Biochemist: The target is a bacterial nucleotidyltransferase, with this sequence: MSDAPRLRPLGQPRAVTVRTDENGEPKHVRLPGKPARTVEAVLERWRIDDEWWRQPISREYRVVVLDDGRNVTLYHDLLEGNWYAQRG

The starting design is a 92-residue minibinder: DPDDYREEFKEAFLELVREVRRLGRDFSEKELVDFAEEFFRDYFARHLPGVRVDVDEEERVIILSYRDGDYRYLQLFYLPSFYEKVLEALRQ

A model of the two together, with the target as the first chain:
Amino acid sequence: MSDAPRLRPLGQPRAVTVRTDENGEPKHVRLPGKPARTVEAVLERWRIDDEWWRQPISREYRVVVLDDGRNVTLYHDLLEGNWYAQRG
Amino acid sequence: DPDDYREEFKEAFLELVREVRRLGRDFSEKELVDFAEEFFRDYFARHLPGVRVDVDEEERVIILSYRDGDYRYLQLFYLPSFYEKVLEALRQ
Repeated sequence: MSDAPRLRPLGQPRAVTVRTDENGEPKHVRLPGKPARTVEAVLERWRIDDEWWRQPISREYRVVVLDDGRNVTLYHDLLEGNWYAQRG
Repeated sequence: DPDDYREEFKEAFLELVREVRRLGRDFSEKELVDFAEEFFRDYFARHLPGVRVDVDEEERVIILSYRDGDYRYLQLFYLPSFYEKVLEALRQ
């Protein structure tokens, strides 16, 4: 069993719009071409950082359950500020 | 707290450099990665027994990970950057 998340997703991540609550947790998500959805639960959380002598990757991941029952992996790119949904 | 775990990972890296310097041998990239994997496993068994050490040869990355409840912290060391940083540190 692997504890490490997939380092390279199967497809390109898709930019998404996320509104967060006062603690910075995702509350509403709009996937491309879909209506906005409410986050019902956050199942997993993790953070990935690269080497401290350079920072090409710094991301906070969440696996969320949306109000339509879907599980979606989101990440917040801490360097650029955008959110993405990961395929797979 | 991610900052607490990051400081421990930094200390592990510094101790690795000290041990490599003490041994005084020339390491190829592969030799250093193999050594570092074993070194980190021994180090964390003593200092923070929850840290997993994995080497993904296809992605060319050493992964240190720690699980705290439903939260995981991962530190990635990509090659050749990791190897080059160790060599840089040895020259000081």

How does it sit on the target?

Structural biologist: The binder's third strand pairs, backbone to backbone, with the target strand running from R45 to D49. Beside it, the binder's first and third helices meet a target loop carrying W52 and W53. Every structure and change in binding here is computed, with none measured. Each round is compared with the reference, the best design so far.

Biochemist: We begin with K85G. In the binder's third helix, K85 rests against target W53. What happens?

Structural biologist: Predicted affinity falls, and the variant cannot be placed with confidence. The lysine's hydrocarbon stretch probably helps cover the tryptophan, and glycine may also loosen the helix.

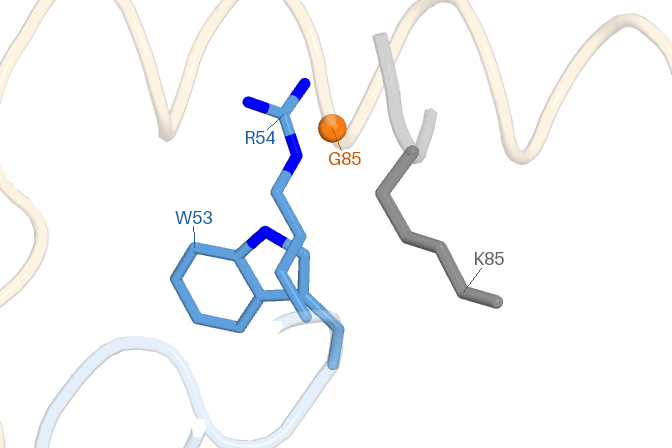
K85G near target W53 and R54, with the old side chain gray, the new one orange and target residues blue. Here and below, any dashes link polar atoms that lie close in one sampled model; only those that persist from model to model count as bonds in the text.

Biochemist: What about Y71G? That third-strand tyrosine lies across target R45, W46 and R47.

Structural biologist: Predicted affinity is lower, with no reliable binding arrangement. Glycine removes a broad packing surface and generally suits strands poorly, and either could contribute.

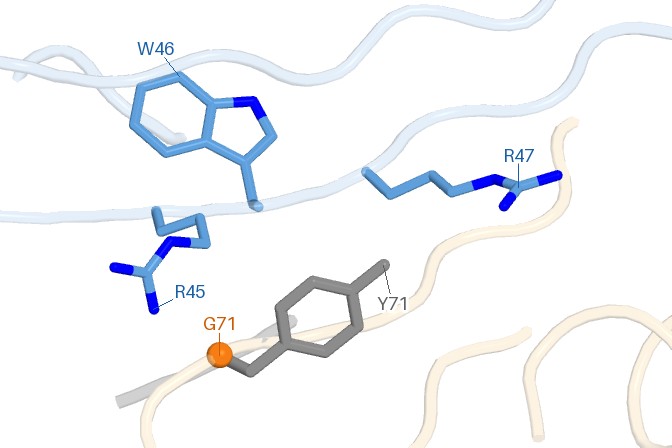
Y71G beside target R45, W46 and R47.

Biochemist: Binder S81, in the third helix, hydrogen bonds to target W53 and R54. How does S81D fare?

Structural biologist: It is predicted to diminish binding greatly, and the binder's position becomes uncertain. Aspartate might seem a good partner for target R54, but I suspect its extra bulk and charge fit badly beside the tryptophan.

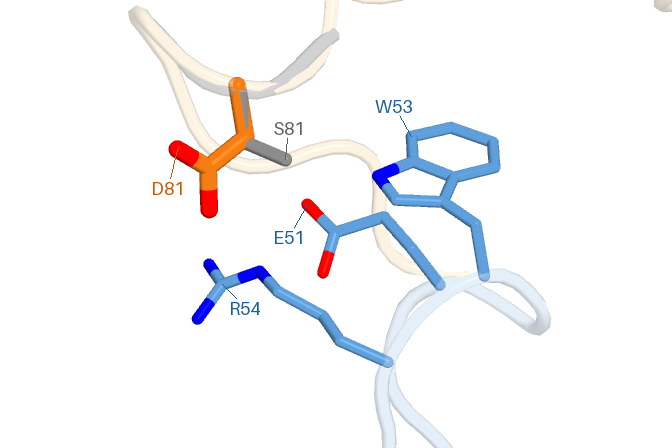
S81D, overlaid on the earlier design's pose, with target E51, W53 and R54.

Biochemist: And Y73E? This third-strand tyrosine leans on target R47 and hydrogen bonds to target D49.

Structural biologist: The modelled interface deteriorates. No trustworthy structure emerges, but losing the ring and bringing a negative charge near target D49 are both plausible costs.

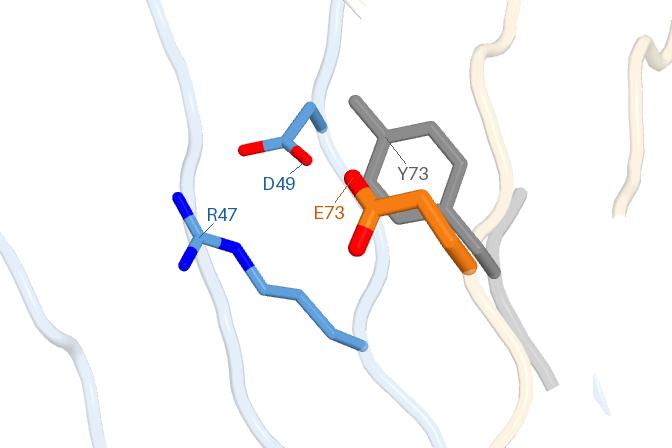
Y73E with target R47 and D49.

Biochemist: Binder R72 pairs its backbone with target R45 and R47. It also forms a salt bridge with target E44, touches W46 and hydrogen bonds to the backbone of target D3. What does R72N do?

Structural biologist: Predicted affinity falls sharply, leaving the placement unresolved. Asparagine is neutral and much shorter, so it probably cannot replace the arginine's side-chain interactions.

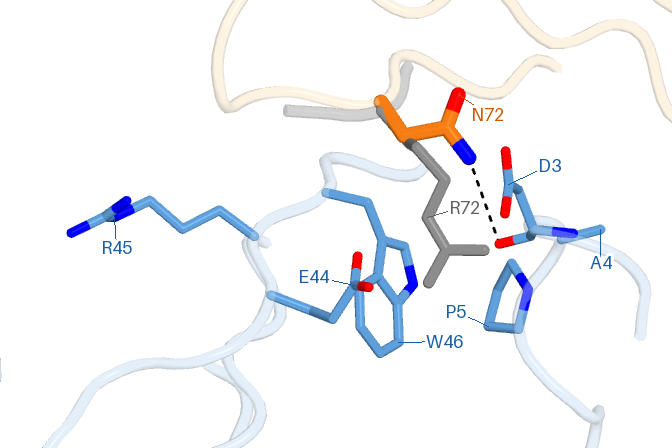
R72N among target D3, P5, E44, R45 and W46.

Biochemist: Further along that strand, binder Y78 contacts target D50, and its backbone hydrogen bonds to target E51. What follows from Y78E?

Structural biologist: Predicted affinity is lower. The new contacts are uncertain, though a glutamate beside two acidic target residues would likely be repelled.

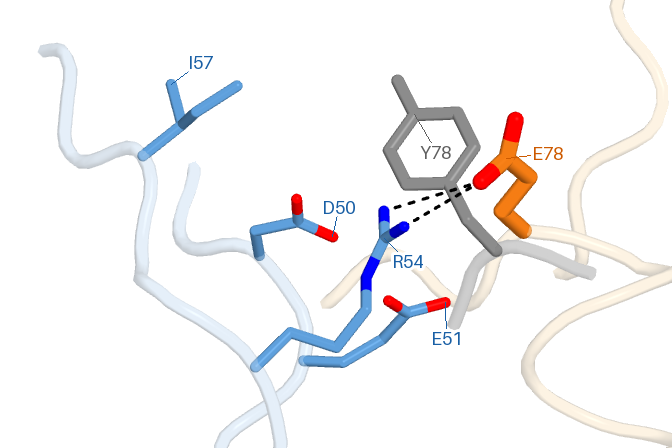
Y78E near target D50, E51 and R54.

Biochemist: R72L returns to the binder arginine that bridges to target E44 and touches W46. How does leucine compare?

Structural biologist: The modelled interface deteriorates badly, again without a dependable pose. With both a polar and a hydrophobic replacement faring poorly, the arginine's reach and positive charge seem to be what matter.

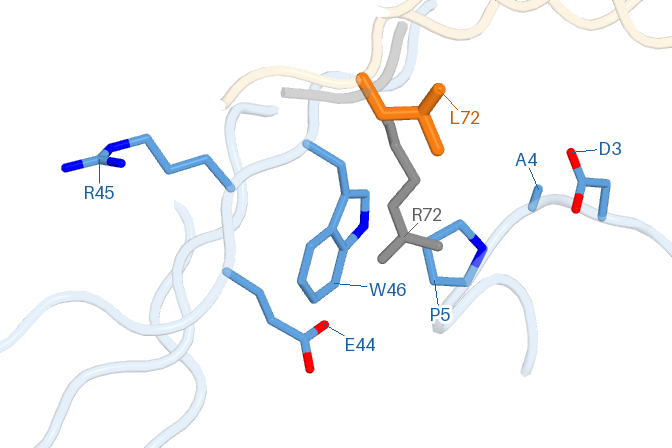
R72L among target D3, P5, E44, R45 and W46.

Biochemist: In the binder's first helix, K10 lies against target W52. What about K10R?

Structural biologist: Predicted affinity falls, and no convincing arrangement appears. The charge is unchanged, so shape may matter, but the contacts offer no clear explanation.

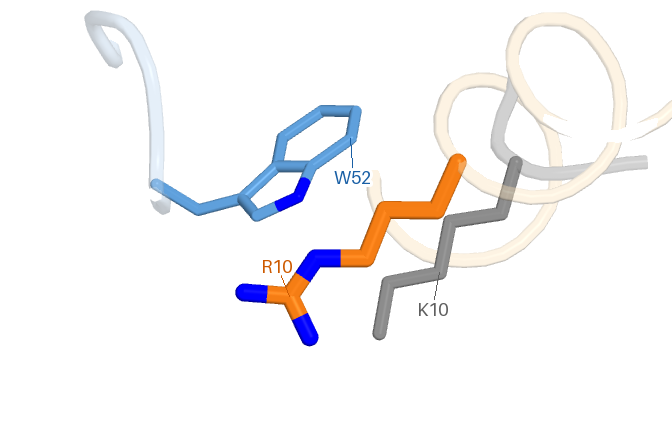
K10R beside target W52.

Biochemist: In the same helix, R6 touches target D49 and forms a salt bridge with it. What is the outcome of R6F?

Structural biologist: Predicted affinity rises greatly, and this becomes the reference. F6 sits against target R47 and D49. Binder Y71 gains packing and a hydrogen bond with target R62, and binder Q75 bonds to the backbone of target D49, while binder D70 loses its salt bridge to target R45. The ring probably covers this patch well, and it removes a positive charge near target R47.

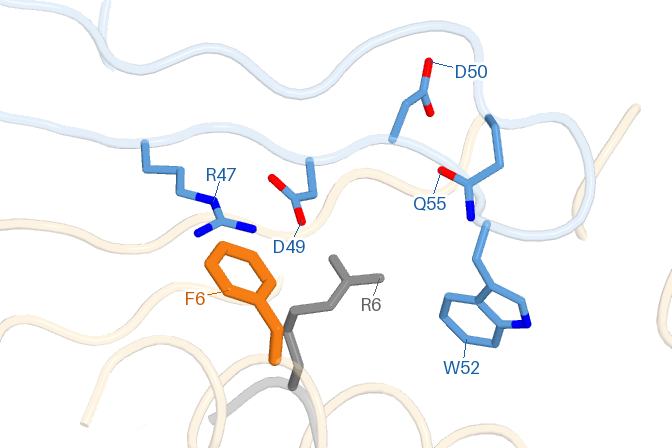
R6F with target R47, D49 and W52.

Biochemist: With R6F carried forward, the next round is E59R. This binder loop glutamate contacts target R8 through a salt bridge.

Structural biologist: Predicted affinity is about the same, so the reference stands. R59 finds no lasting partner, while binder D70 regains its bridge to target R45. Either the lost bridge contributes little or the two changes offset each other.

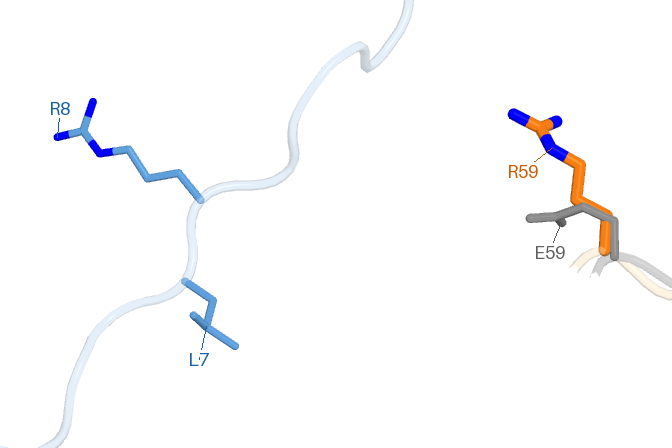
E59R near target L7 and R8.

Biochemist: Binder Y71 now lies against target R45, W46, R47 and R62, hydrogen bonding to R62. What does Y71W do?

Structural biologist: It is predicted to boost binding, and the reference becomes R6F/Y71W. W71 gives up the hydrogen bond but keeps those packing partners and adds target E60. Binder D70 bridges to target R45 again, while binder R72 loses its bond to the backbone of target D3. The larger ring likely covers more of these long, charged side chains.

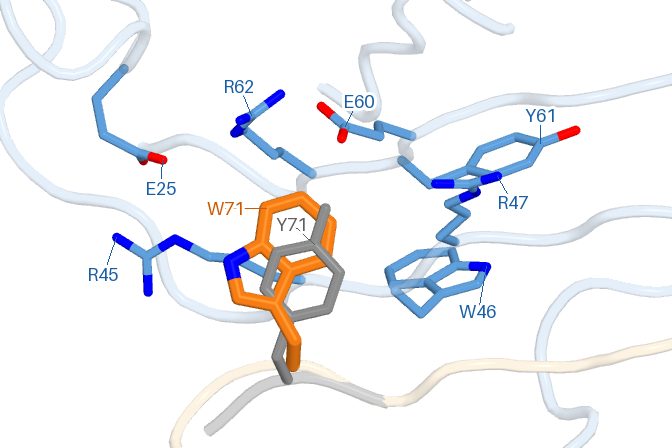
Y71W against target R45, W46, R47, E60 and R62.

Biochemist: And F6W, where the binder's phenylalanine covers target R47 and D49?

Structural biologist: Predicted affinity is lower, so F6 stays. W6 touches target D49 and W52 but leaves R47, and binder L76 loses contact with target D50. The bulkier ring apparently cannot settle where phenylalanine does.

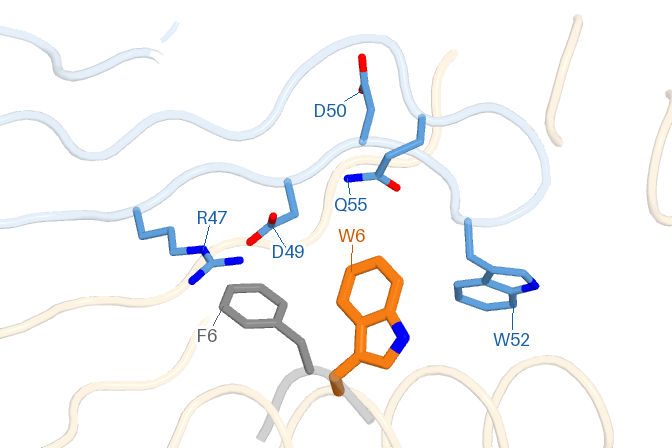
F6W with target R47, D49, D50 and W52.

Biochemist: R52, in the binder's first strand, forms a salt bridge with target D3. How does R52I fare?

Structural biologist: Predicted affinity is essentially unchanged, and the replacement is not kept. Isoleucine makes no persistent target contact, suggesting that this bridge near the target's amino terminus is dispensable.

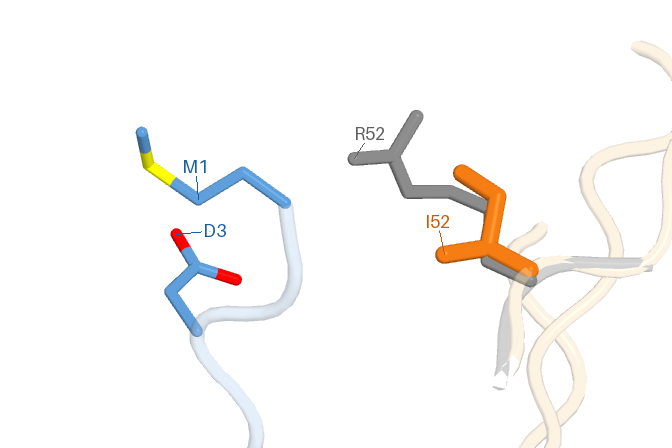
R52I near target M1 and D3.

Biochemist: E59R comes up again, now in a reference where binder E59 only grazes target L7. What happens here?

Structural biologist: Predicted affinity holds level, and E59 remains. R59 rests on target L7, while binder L76 parts from target D50. This loop position seems to tolerate either charge.

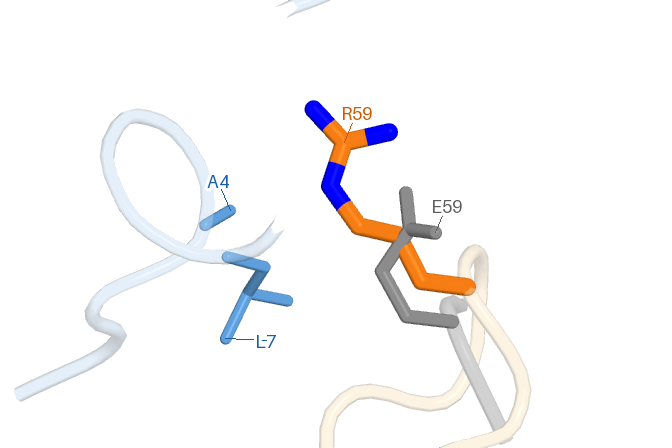
E59R near target A4 and L7.

Biochemist: What about Y78R? Binder Y78 now touches target E51 and keeps its backbone hydrogen bond to it.

Structural biologist: The modelled interface is about as good as before, so the reference stays. R78 retains both contacts and forms a salt bridge with target D50, but approaches the positive target R54. Binder R72 regains its bond to target D3, and binder L76 loses target D50. The gains and costs may cancel.

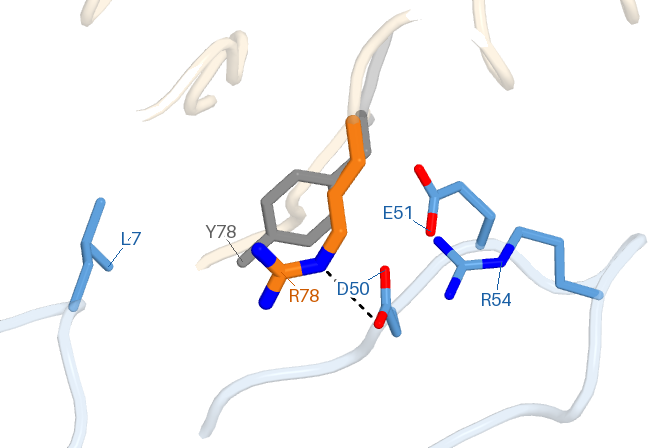
Y78R among target D50, E51 and R54.

Biochemist: In the third strand, L76 nestles against target L7, I48 and D50 and pairs its backbone with target D49. What does L76K do?

Structural biologist: Predicted affinity hardly moves, and leucine is retained. K76 loses that packing, and binder Y78 stops packing against target E51, but the backbone pairing survives. The main chain may matter most at this position.

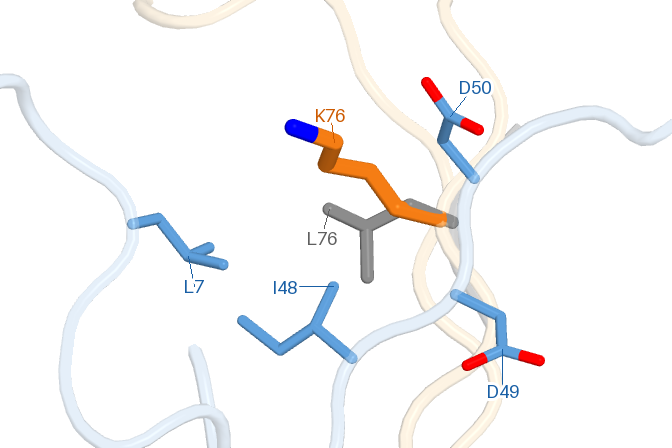
L76K with target L7, I48, D49 and D50.

Biochemist: In this reference, binder S81 hydrogen bonds to target W53. And S81K?

Structural biologist: Predicted affinity is far lower. K81 presses against W53 without the hydrogen bond. Binder F6 loses target R47 and D49, and binder L76 loses target D50, although binder E59 and R72 gain contacts with target R8 and D3, respectively. As with aspartate, a larger, charged residue seems to fit poorly, here perhaps shifting the binder.

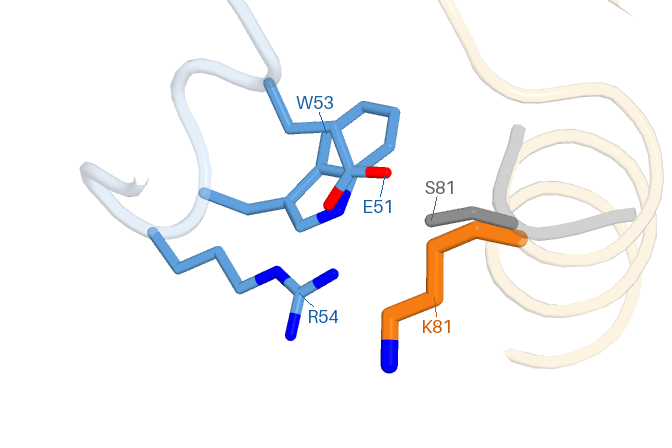
S81K beside target E51, W53 and R54.

Biochemist: Binder W71 spans target R45, W46, R47, E60 and R62. What comes of W71T?

Structural biologist: The modelled interface deteriorates severely. T71 reaches only target R45, and binder L76 loses target L7 and D50. Threonine generally suits strands, so the missing aromatic surface is the likely cause, consistent with the glycine round.

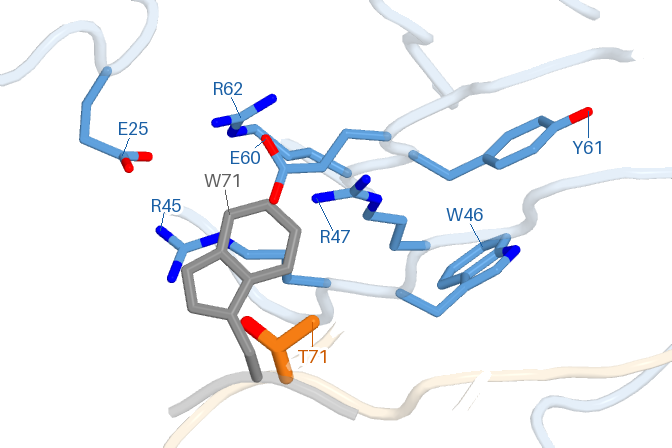
W71T with target R45, W46, R47, E60 and R62.

Biochemist: Which design is best overall?

Structural biologist: R6F/Y71W, with far higher predicted affinity than the start and a confidently modelled interface. Its sequence is: DPDDYFEEFKEAFLELVREVRRLGRDFSEKELVDFAEEFFRDYFARHLPGVRVDVDEEERVIILSYRDGDWRYLQLFYLPSFYEKVLEALRQ

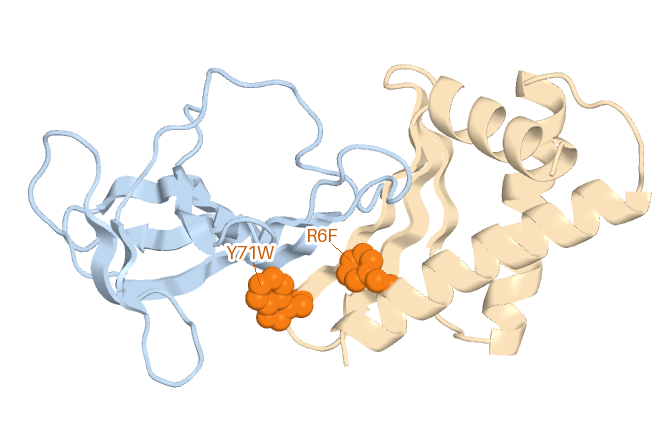
The final complex, with the target pale blue, the binder pale orange and the R6F/Y71W side chains as orange spheres.

Biochemist: So what does this target want from a binder?

Structural biologist: The predictions favor a strand paired with target R45 to D49 through the backbones of binder residues 72, 74 and 76, with aromatic rings covering the charged side chains nearby. Among the residues tried, tryptophan does best at binder position 71 and phenylalanine at 6. They also favor keeping binder R72 for target E44, binder Y73 over target R47, and a small, hydrogen-bonding serine at 81 beside target W53. Binder K10, F13, F77 and K85 cover the target loop's tryptophans, although those two phenylalanines are untested.

Binder positions 52, 59 and 76 tolerate the replacements tried, and 78 accepts arginine. The predictions argue against small residues at 71, shorter neutral ones at 72, charged ones at 81 and glutamate at 73 or 78, as well as K85G, K10R and enlarging F6 to tryptophan.